# Nanobody interface with UPF0248 protein YN1551_2990

Target, UPF0248 protein YN1551_2990 from Saccharolobus islandicus: MKIKDAVNMIRWEYREKIDDYVIIIIDRLTENGLKEISFSELDAVDNNYLYLKSEENTVIPLHRVLMIKRKSDNALIWKR

Starting binder, a 124-residue nanobody (VHH): QVQLVESGGGLVQAGGSLRLSCAASGFISDIHFMGWYRQAPGKQRELVAAILNNVFTVYGDSVKGRFTISRGNAKNTVYLQMNSLSVEDTAVYYCAREDIDEDGENPEGDYDYWGQGTQVTVSS

Predicted structure:
């Protein structure tokens, strides 16, 4: 399954529990090179980018997405 | 050349516990998954557990909180503690490591390494 399809599936099927899902990305500005993004921060996704609900209109290339996990039980939902 | 060596498999009675270990040799990328997959006869290979660097742990649905993945003091070793084993856990367990391309810009630069597998057999 492509990352765009996985993101959209989660947003539609789990919308009432969306705060339980996170995206882990590569982020060179962090100490570990990784960053966790809550699905509640997500505005949109297309074939190339994640779009966040920030005032800065943050955009994250999809190729930086490593996985999607559920926080409550650490289930792996999608992996690169 | 990365090599993965599993150990700790064997025969165990249902309800028992087993601890697998996996040691990696060779170069370690800055960002990597390391963990365990398993394959029972007639079934597809499935994720059991993995660690992304030393930060995030994830589990497959089938282990239901009975298994715990951890890293050893040496950063090239992972352990899988398997508790409350049942016959449905009988499988070959493979250590796996996925090295993420260093700059993250090209997923085609990622590379997967697999161990030879270790048999776990749970008797009733």
């Amino acid at each position: 399954m492509k990352i765009k399809d996985a993101v959209n599936m989660i947003r539609w099927e789990y919308r009432e529990k969306i705060d339980d899902y996170v995206i882990i990305i590569i982020d060179r500005l962090t100490e570990n090179g990784l960053k966790e993004i809550s699905f509640s921060e997500l505005d949109a996704v297309d074939n190339n980018y994640l779009y966040l609900k920030s005032e800065e209109n943050t955009v994250i290339p999809l190729h930086r997405v490593l996985m999607i996990k559920r926080k409550s039980d650490n289930a792996l939902i999608w992996k690169r | 050349q990365v090599q993965l060596v599993e150990s700790g498999g064997g025969l165990v009675q249902a309800g028992g516990s087993l601890r697998l270990s996996c040691a990696a040799s060779g170069f370690i990328s800055d960002i990597h998954f390391m963990g365990w997959y398993r394959q029972a006869p007639g079934k597809q290979r499935e994720l059991v557990a993995a660690i992304l660097n030393n930060v995030f742990t994830v589990y497959g649905d089938s282990v239901k909180g009975r298994f715990t993945i951890s890293r050893g003091n040496a950063k090239n070793t992972v352990y899988l503690q398997m508790n409350s084993l049942s016959v449905e856990d009988t499988a070959v367990y493979y250590c796996a490591r996925e090295d993420i391309d260093e700059d993250g810009e090209n997923p085609e630069g990622d590379y997967d390494y697999w161990g030879q597998g270790t048999q776990v057999t749970v008797s009733s």

The site comprised a largely hydrophobic strand surface on the target (I24, I26, L34, L66, M67, L76) and polar, mostly basic residues including R28, H63, R64, K69, K79 and R80. The binder's CDR1 and CDR2 covered most of the hydrophobic surface, while its acidic CDR3 formed salt bridges to target R64, K79 and R80. Numbering is sequential along each chain and follows no antibody scheme.

All structures and effects described here were predicted by modelling, and none was checked by experiment. Each mutant was made from, and compared with, the baseline, meaning the best design up to that point.

## CDR2 near target N32 and L34

On this prediction, N53L would weaken binding. Binder N53 rested against target L34, and the leucine did too. Elsewhere, binder V55 lost target N32 and binder I100 lost target L66, although binder E102 gained a salt bridge to target R28. Matching one leucine with another apparently did not repay the disturbance to the surrounding fit.

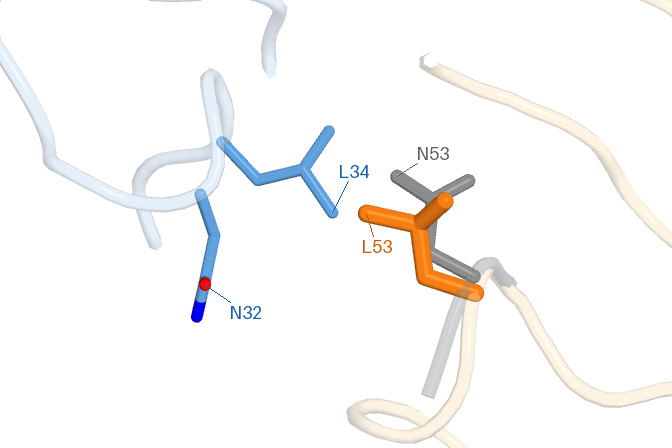
N53L beside target N32 and L34, with the old side chain in gray, the new one in orange and target residues in blue. Dashes in these pictures mark polar contacts in a single prediction; the text counts only contacts that most of the models share.

In the N53L/V55L/E105Y/P107E mutant, the binder's predicted hold on the target was weaker. Both leucines lay against target N32 and L34. However, binder Y105 kept target H63 without the glutamate's salt bridge to R64, and binder E107 lost the proline's packing against target H63 and R80. The backbone hydrogen bond between binder Y59 and target L76 also disappeared. Any of these losses may have contributed, and N53L had already been unfavorable alone.

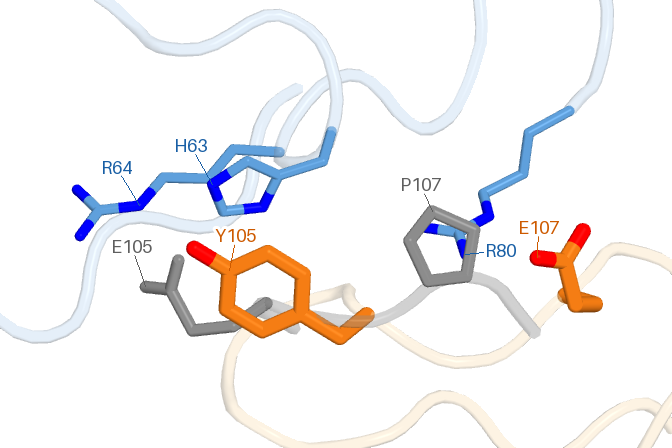
E105Y and P107E with target H63, R64 and R80.

## CDR3 near target K79 and R80

The predicted effect of H32Y/E98L/E102D/N106D on affinity was detrimental. Binder E98 had formed a salt bridge to target K79, whereas leucine only grazed K79 and R80. Binder D102 kept the backbone hydrogen bond to target R28, and binder Y32 and D106 made little or no contact. The lost charge pair was the most visible change, but its effect was not isolated.

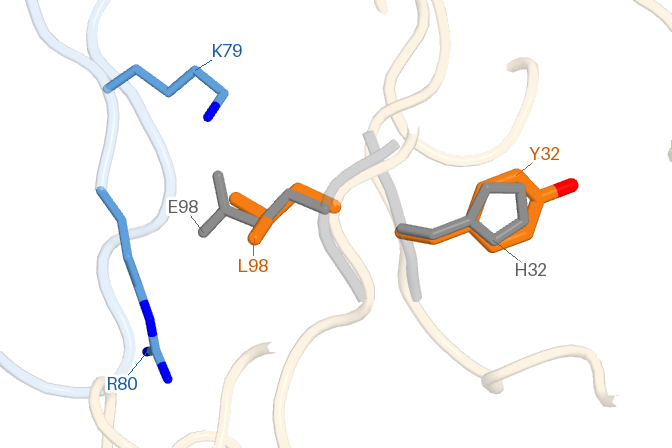
E98L and H32Y, shown with target K79 and R80.

For Y59W/E98Y/E102Q/D103K, the interface was predicted to bind about as well as before, so the starting design remained the baseline. Binder W59 retained the backbone hydrogen bonds to target N74 and L76, which need no particular side-chain group. Binder Y98 traded the salt bridge for packing against target K79 and R80 and a hydrogen bond to the R80 backbone. Binder Q102 and K103 both had backbone hydrogen bonds to target R28, while binder T57 lost its bond to target K69. Gains and losses may have cancelled.

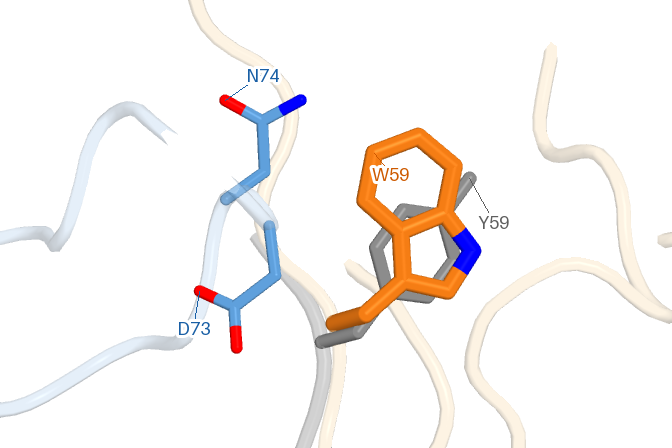
Y59W beside target D73 and N74.

Against the baseline, D112I was predicted to bind more strongly, and it was carried forward. Neither aspartate nor isoleucine at this CDR3 position touched the target steadily, though binder G104 gained a backbone hydrogen bond to target R80. The benefit was presumably indirect, perhaps because removing a charge from a very acidic loop changed how it settled.

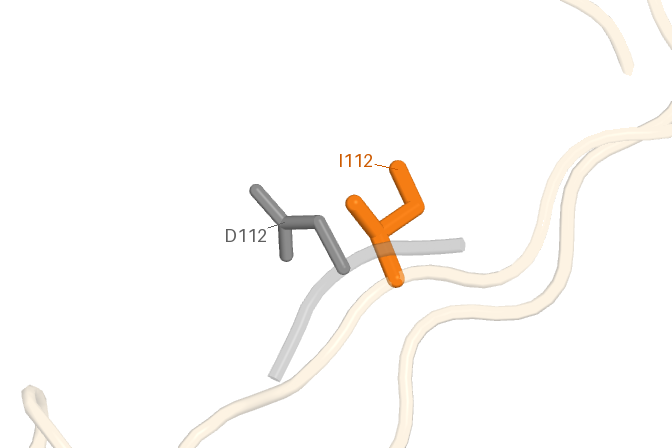
D112I, with no target residue near enough to be drawn.

## The target's strands and their polar surroundings

By the prediction, F56Y/Y59I/I100K/P107D would leave binding much the same, and it was not kept. Binder Y56 covered the same target residues as phenylalanine (I24, L34, E36, M67). Binder I59 held its backbone pairing with target N74 but lost that with L76. Binder K100 still lay on target L66 and hydrogen-bonded to the R80 backbone, but brought its positive charge near target K79. Binder D107 lost the proline's contact with target R80.

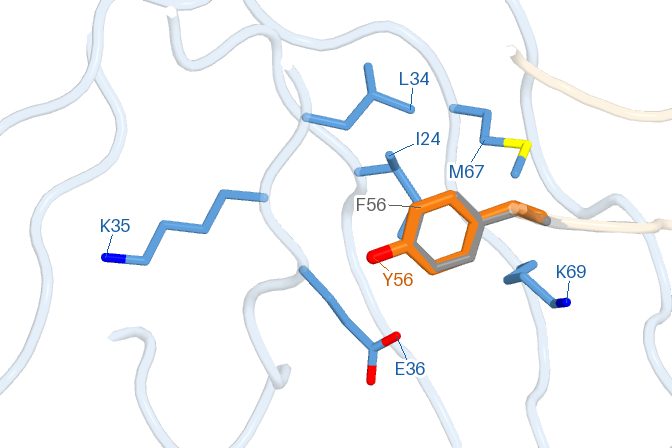
F56Y among target I24, L34, K35, E36, M67 and K69.

With H32Y/V58A, the binder's modelled hold on the target was stronger, and both edits entered the baseline. Binder V58 had touched target M67, K69 and L76, and the smaller alanine kept M67 and L76. Binder position 32 remained out of steady contact, though its neighbor F33 gained packing against target L66. A smaller residue at 58 may have let the surfaces seat better, but neither edit was tried alone.

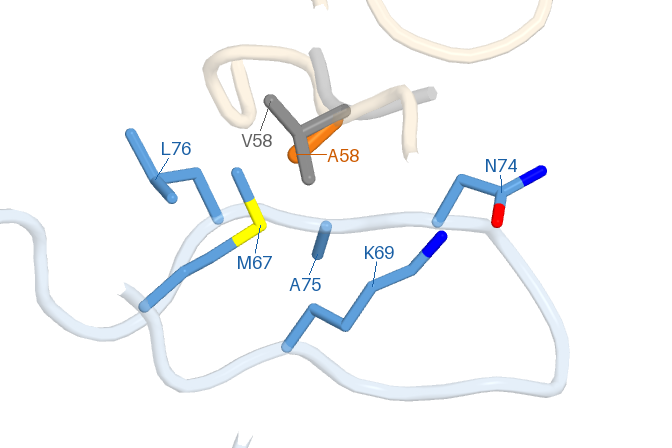
V58A with target M67, K69, N74, A75 and L76.

The computed effect of D30S/N54G/E98Q/N106D on affinity was beneficial, and this mutant became the baseline. Binder Q98 replaced the salt bridge with hydrogen bonds to target K79 and the R80 backbone. Unlike a charged carboxylate, an amide can both donate and accept such bonds. Binder A50 also came against target K79, and binder I100 against target R80. The other edited residues had little or no target contact but could have altered loop shape, so the credit belonged to the set.

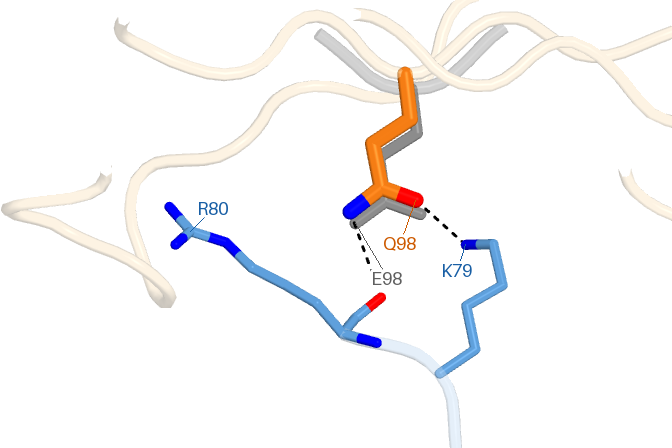
E98Q beside target K79 and R80.

For A50Y, the interface was predicted to bind far worse. Tyrosine touched target K79 as alanine had, but binder Q98 and I100 both lost their contacts with target R80. New packing elsewhere did not compensate. The likeliest reading was that position 50 had too little room for an aromatic ring, which then disturbed CDR3.

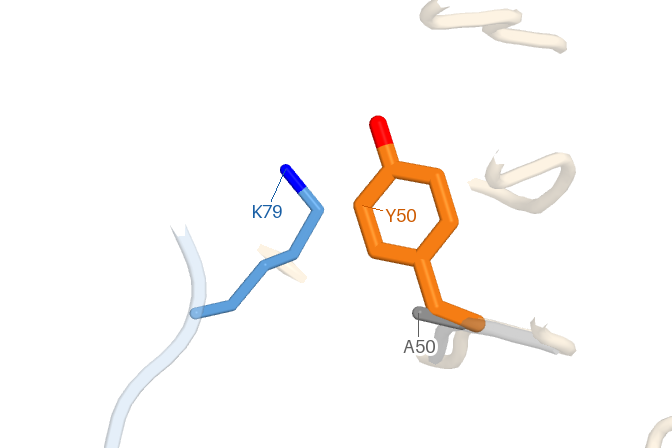
A50Y next to target K79.

F56Y alone, compared with the baseline, was about equivalent in predicted binding, and F56 stayed. Either ring lay across target I24, L34 and E36, and the added hydroxyl found no hydrogen-bond partner on the target. Elsewhere, binder K64 reached target A75 and binder I100 lost target R80.

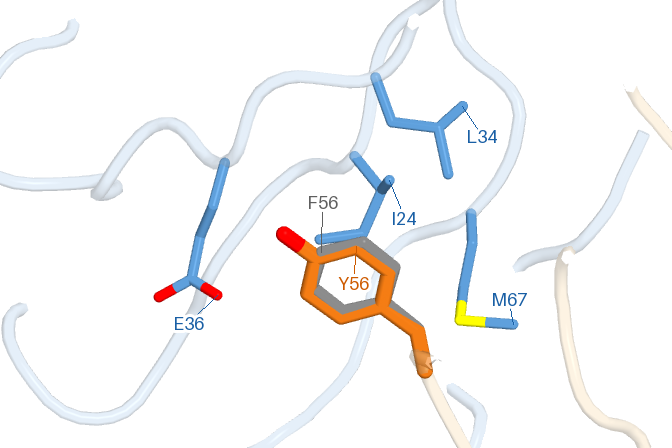
F56Y with target I24, L34, E36 and M67.

## CDR3 across target I26, R28, H63 and R80

On this prediction, E102L/D110G would make little difference to binding, and the baseline stood. Binder E102 had only brushed target I26 and R28, while L102 had a backbone hydrogen bond to R28. Glycine at binder position 110 removed a salt bridge to target R80, but binder P107 gained a backbone hydrogen bond to that arginine. The salt bridge therefore seemed replaceable in this setting.

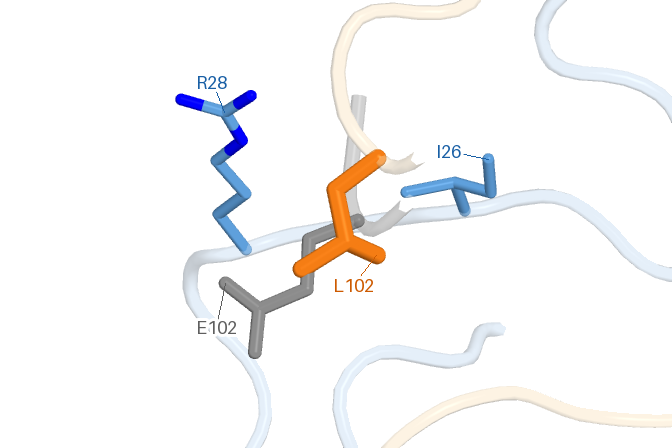
E102L near target I26 and R28.

In the Q98W/I100W/G104V/D110W mutant, the binder's predicted hold was far weaker. All the replaced residues had engaged target R80, and between them also H63, L66 and K79. The mutant could not be placed reliably on the target, so its contacts were unknown. Three tryptophans and the loss of a flexible glycine plausibly prevented CDR3 from fitting, though no single edit could be blamed.

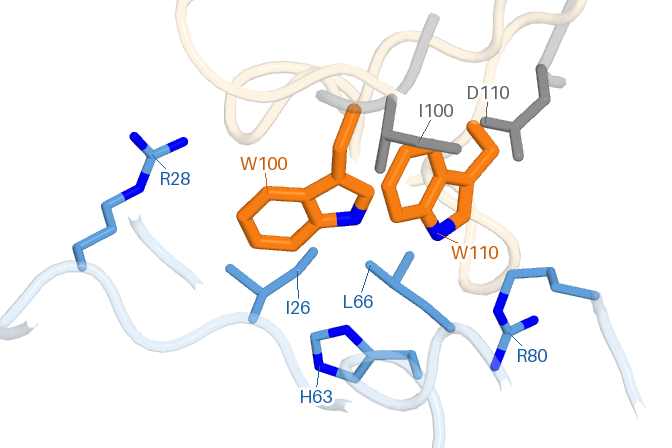
I100W and D110W with target I26, R28, H63, L66 and R80.

For E102Q, no real effect on affinity was predicted, and the edit was dropped. Glutamine settled against target I26, which glutamate had scarcely reached, while binder I100 lost target R80. Despite the nearby target R28, position 102 appeared not to need a negative charge.

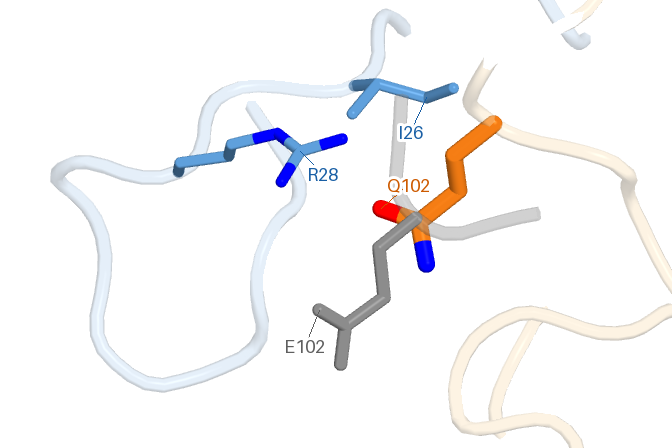
E102Q beside target I26 and R28.

## CDR2 over target I24 and L34

With N53H, the interface was computed to bind much as before, and N53 was retained. Asparagine had leaned on target L34, whereas histidine only skimmed N32 and L34. Binder I31 gained contact with target G33. As with leucine earlier, a larger side chain at 53 brought no predicted advantage.

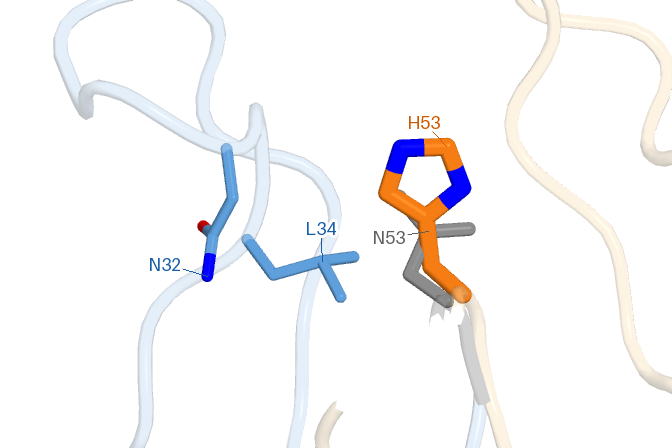
N53H near target N32 and L34.

Set against the baseline, F56I/E102D was roughly equivalent in modelled binding and was not adopted. Binder I56 kept target I24 but lacked the ring's reach to L34 and E36, and binder L52 lost target I24. Binder D102 stayed as marginal to target I26 and R28 as glutamate had been. The contacts did not explain why the reduced packing cost so little.

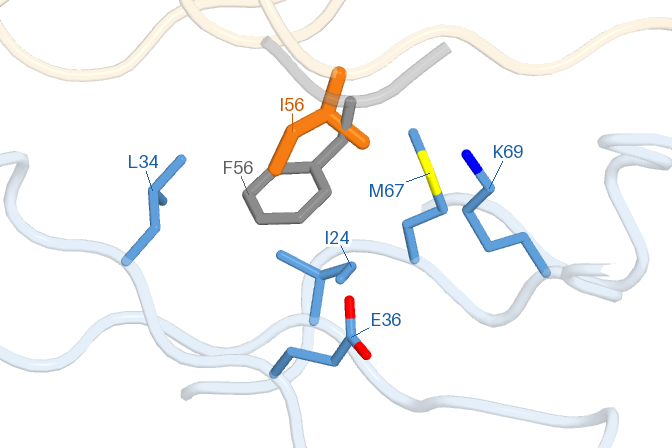
F56I among target I24, L34, E36, M67 and K69.

## The base of CDR3

According to the prediction, D99E would leave binding about the same, so D99 remained. Neither acid made steady contact with the target, and the edit preserved the charge while adding only a methylene group. Nearby contacts shifted, with binder I100 losing target R80 and binder D101 gaining a backbone hydrogen bond to it.

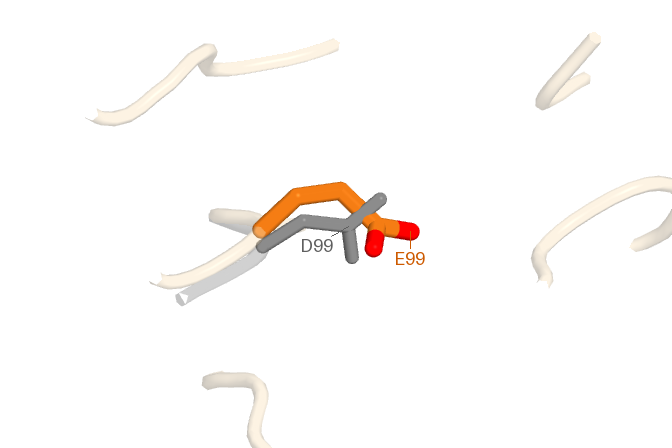
D99E, with no target residue within drawing distance.

In the Q98L/D99E mutant, the binder's expected hold was essentially unchanged, and the baseline was kept. Leucine gave up the glutamine's hydrogen bonds and made only glancing contact with target K79 and R80, while binder D103 gained packing and a backbone hydrogen bond with target R28. Since D99E alone had been neutral, the Q98 hydrogen bonds appeared dispensable. This also cautioned against blaming leucine itself for the earlier result with H32Y/E98L/E102D/N106D.

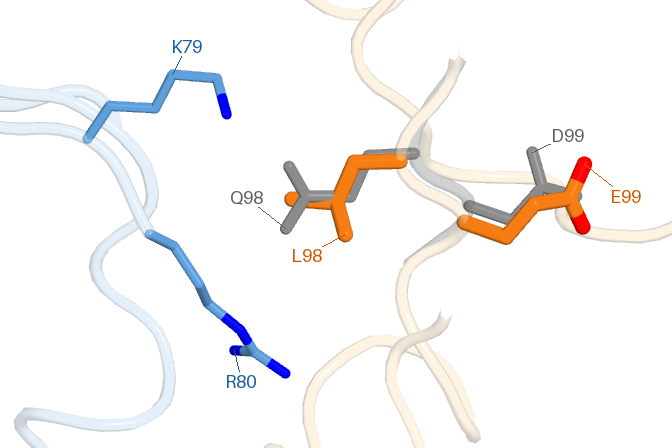
Q98L and D99E, shown with target K79 and R80.

## The whole interface

The best design carried D30S/H32Y/N54G/V58A/E98Q/N106D/D112I. It was predicted to bind far better than the start, and its interface was modelled with confidence.

Final sequence: QVQLVESGGGLVQAGGSLRLSCAASGFISSIYFMGWYRQAPGKQRELVAAILNGVFTAYGDSVKGRFTISRGNAKNTVYLQMNSLSVEDTAVYYCARQDIDEDGEDPEGDYIYWGQGTQVTVSS

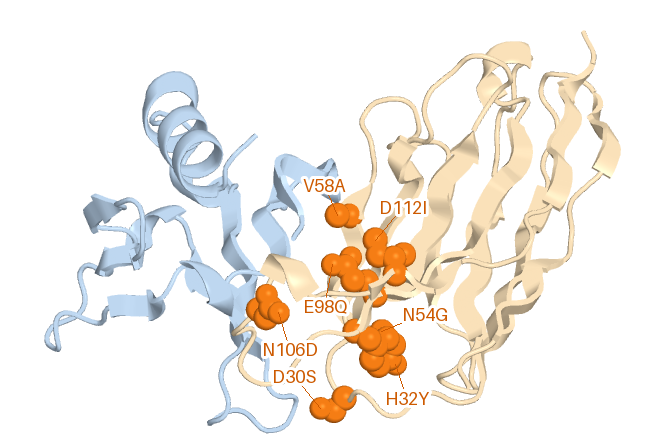
The final complex, with the target in pale blue, the binder in pale orange and side chains that differ from the start as orange spheres.

The predictions favored a binder that covered the target's strands with hydrophobic side chains. Binder I31, F33, L47, L52, F56 and A58 together met target I24, I26, L34, L66, M67 and L76. Position 56 also accepted tyrosine or, alongside E102D, isoleucine. Binder T57 and Y59 added backbone hydrogen bonds to target K69, N74 and L76. Alanine was clearly preferred to tyrosine at binder position 50, and a small residue was favored at 58 in combination with Y32.

Around target R28, H63, K79 and R80, the favored CDR3 combined polar Q98, packing from I100 and P107, backbone bonds from G104, and salt bridges from D103 and D110. A basic site did not call for acid everywhere: binder positions 98, 102 and 110 all tolerated uncharged residues, and isoleucine was preferred to aspartate at 112 without steady target contact.

The predictions argued against a bulky ring at binder position 50, leucine at 53, and several large side chains introduced together where CDR3 met target R80.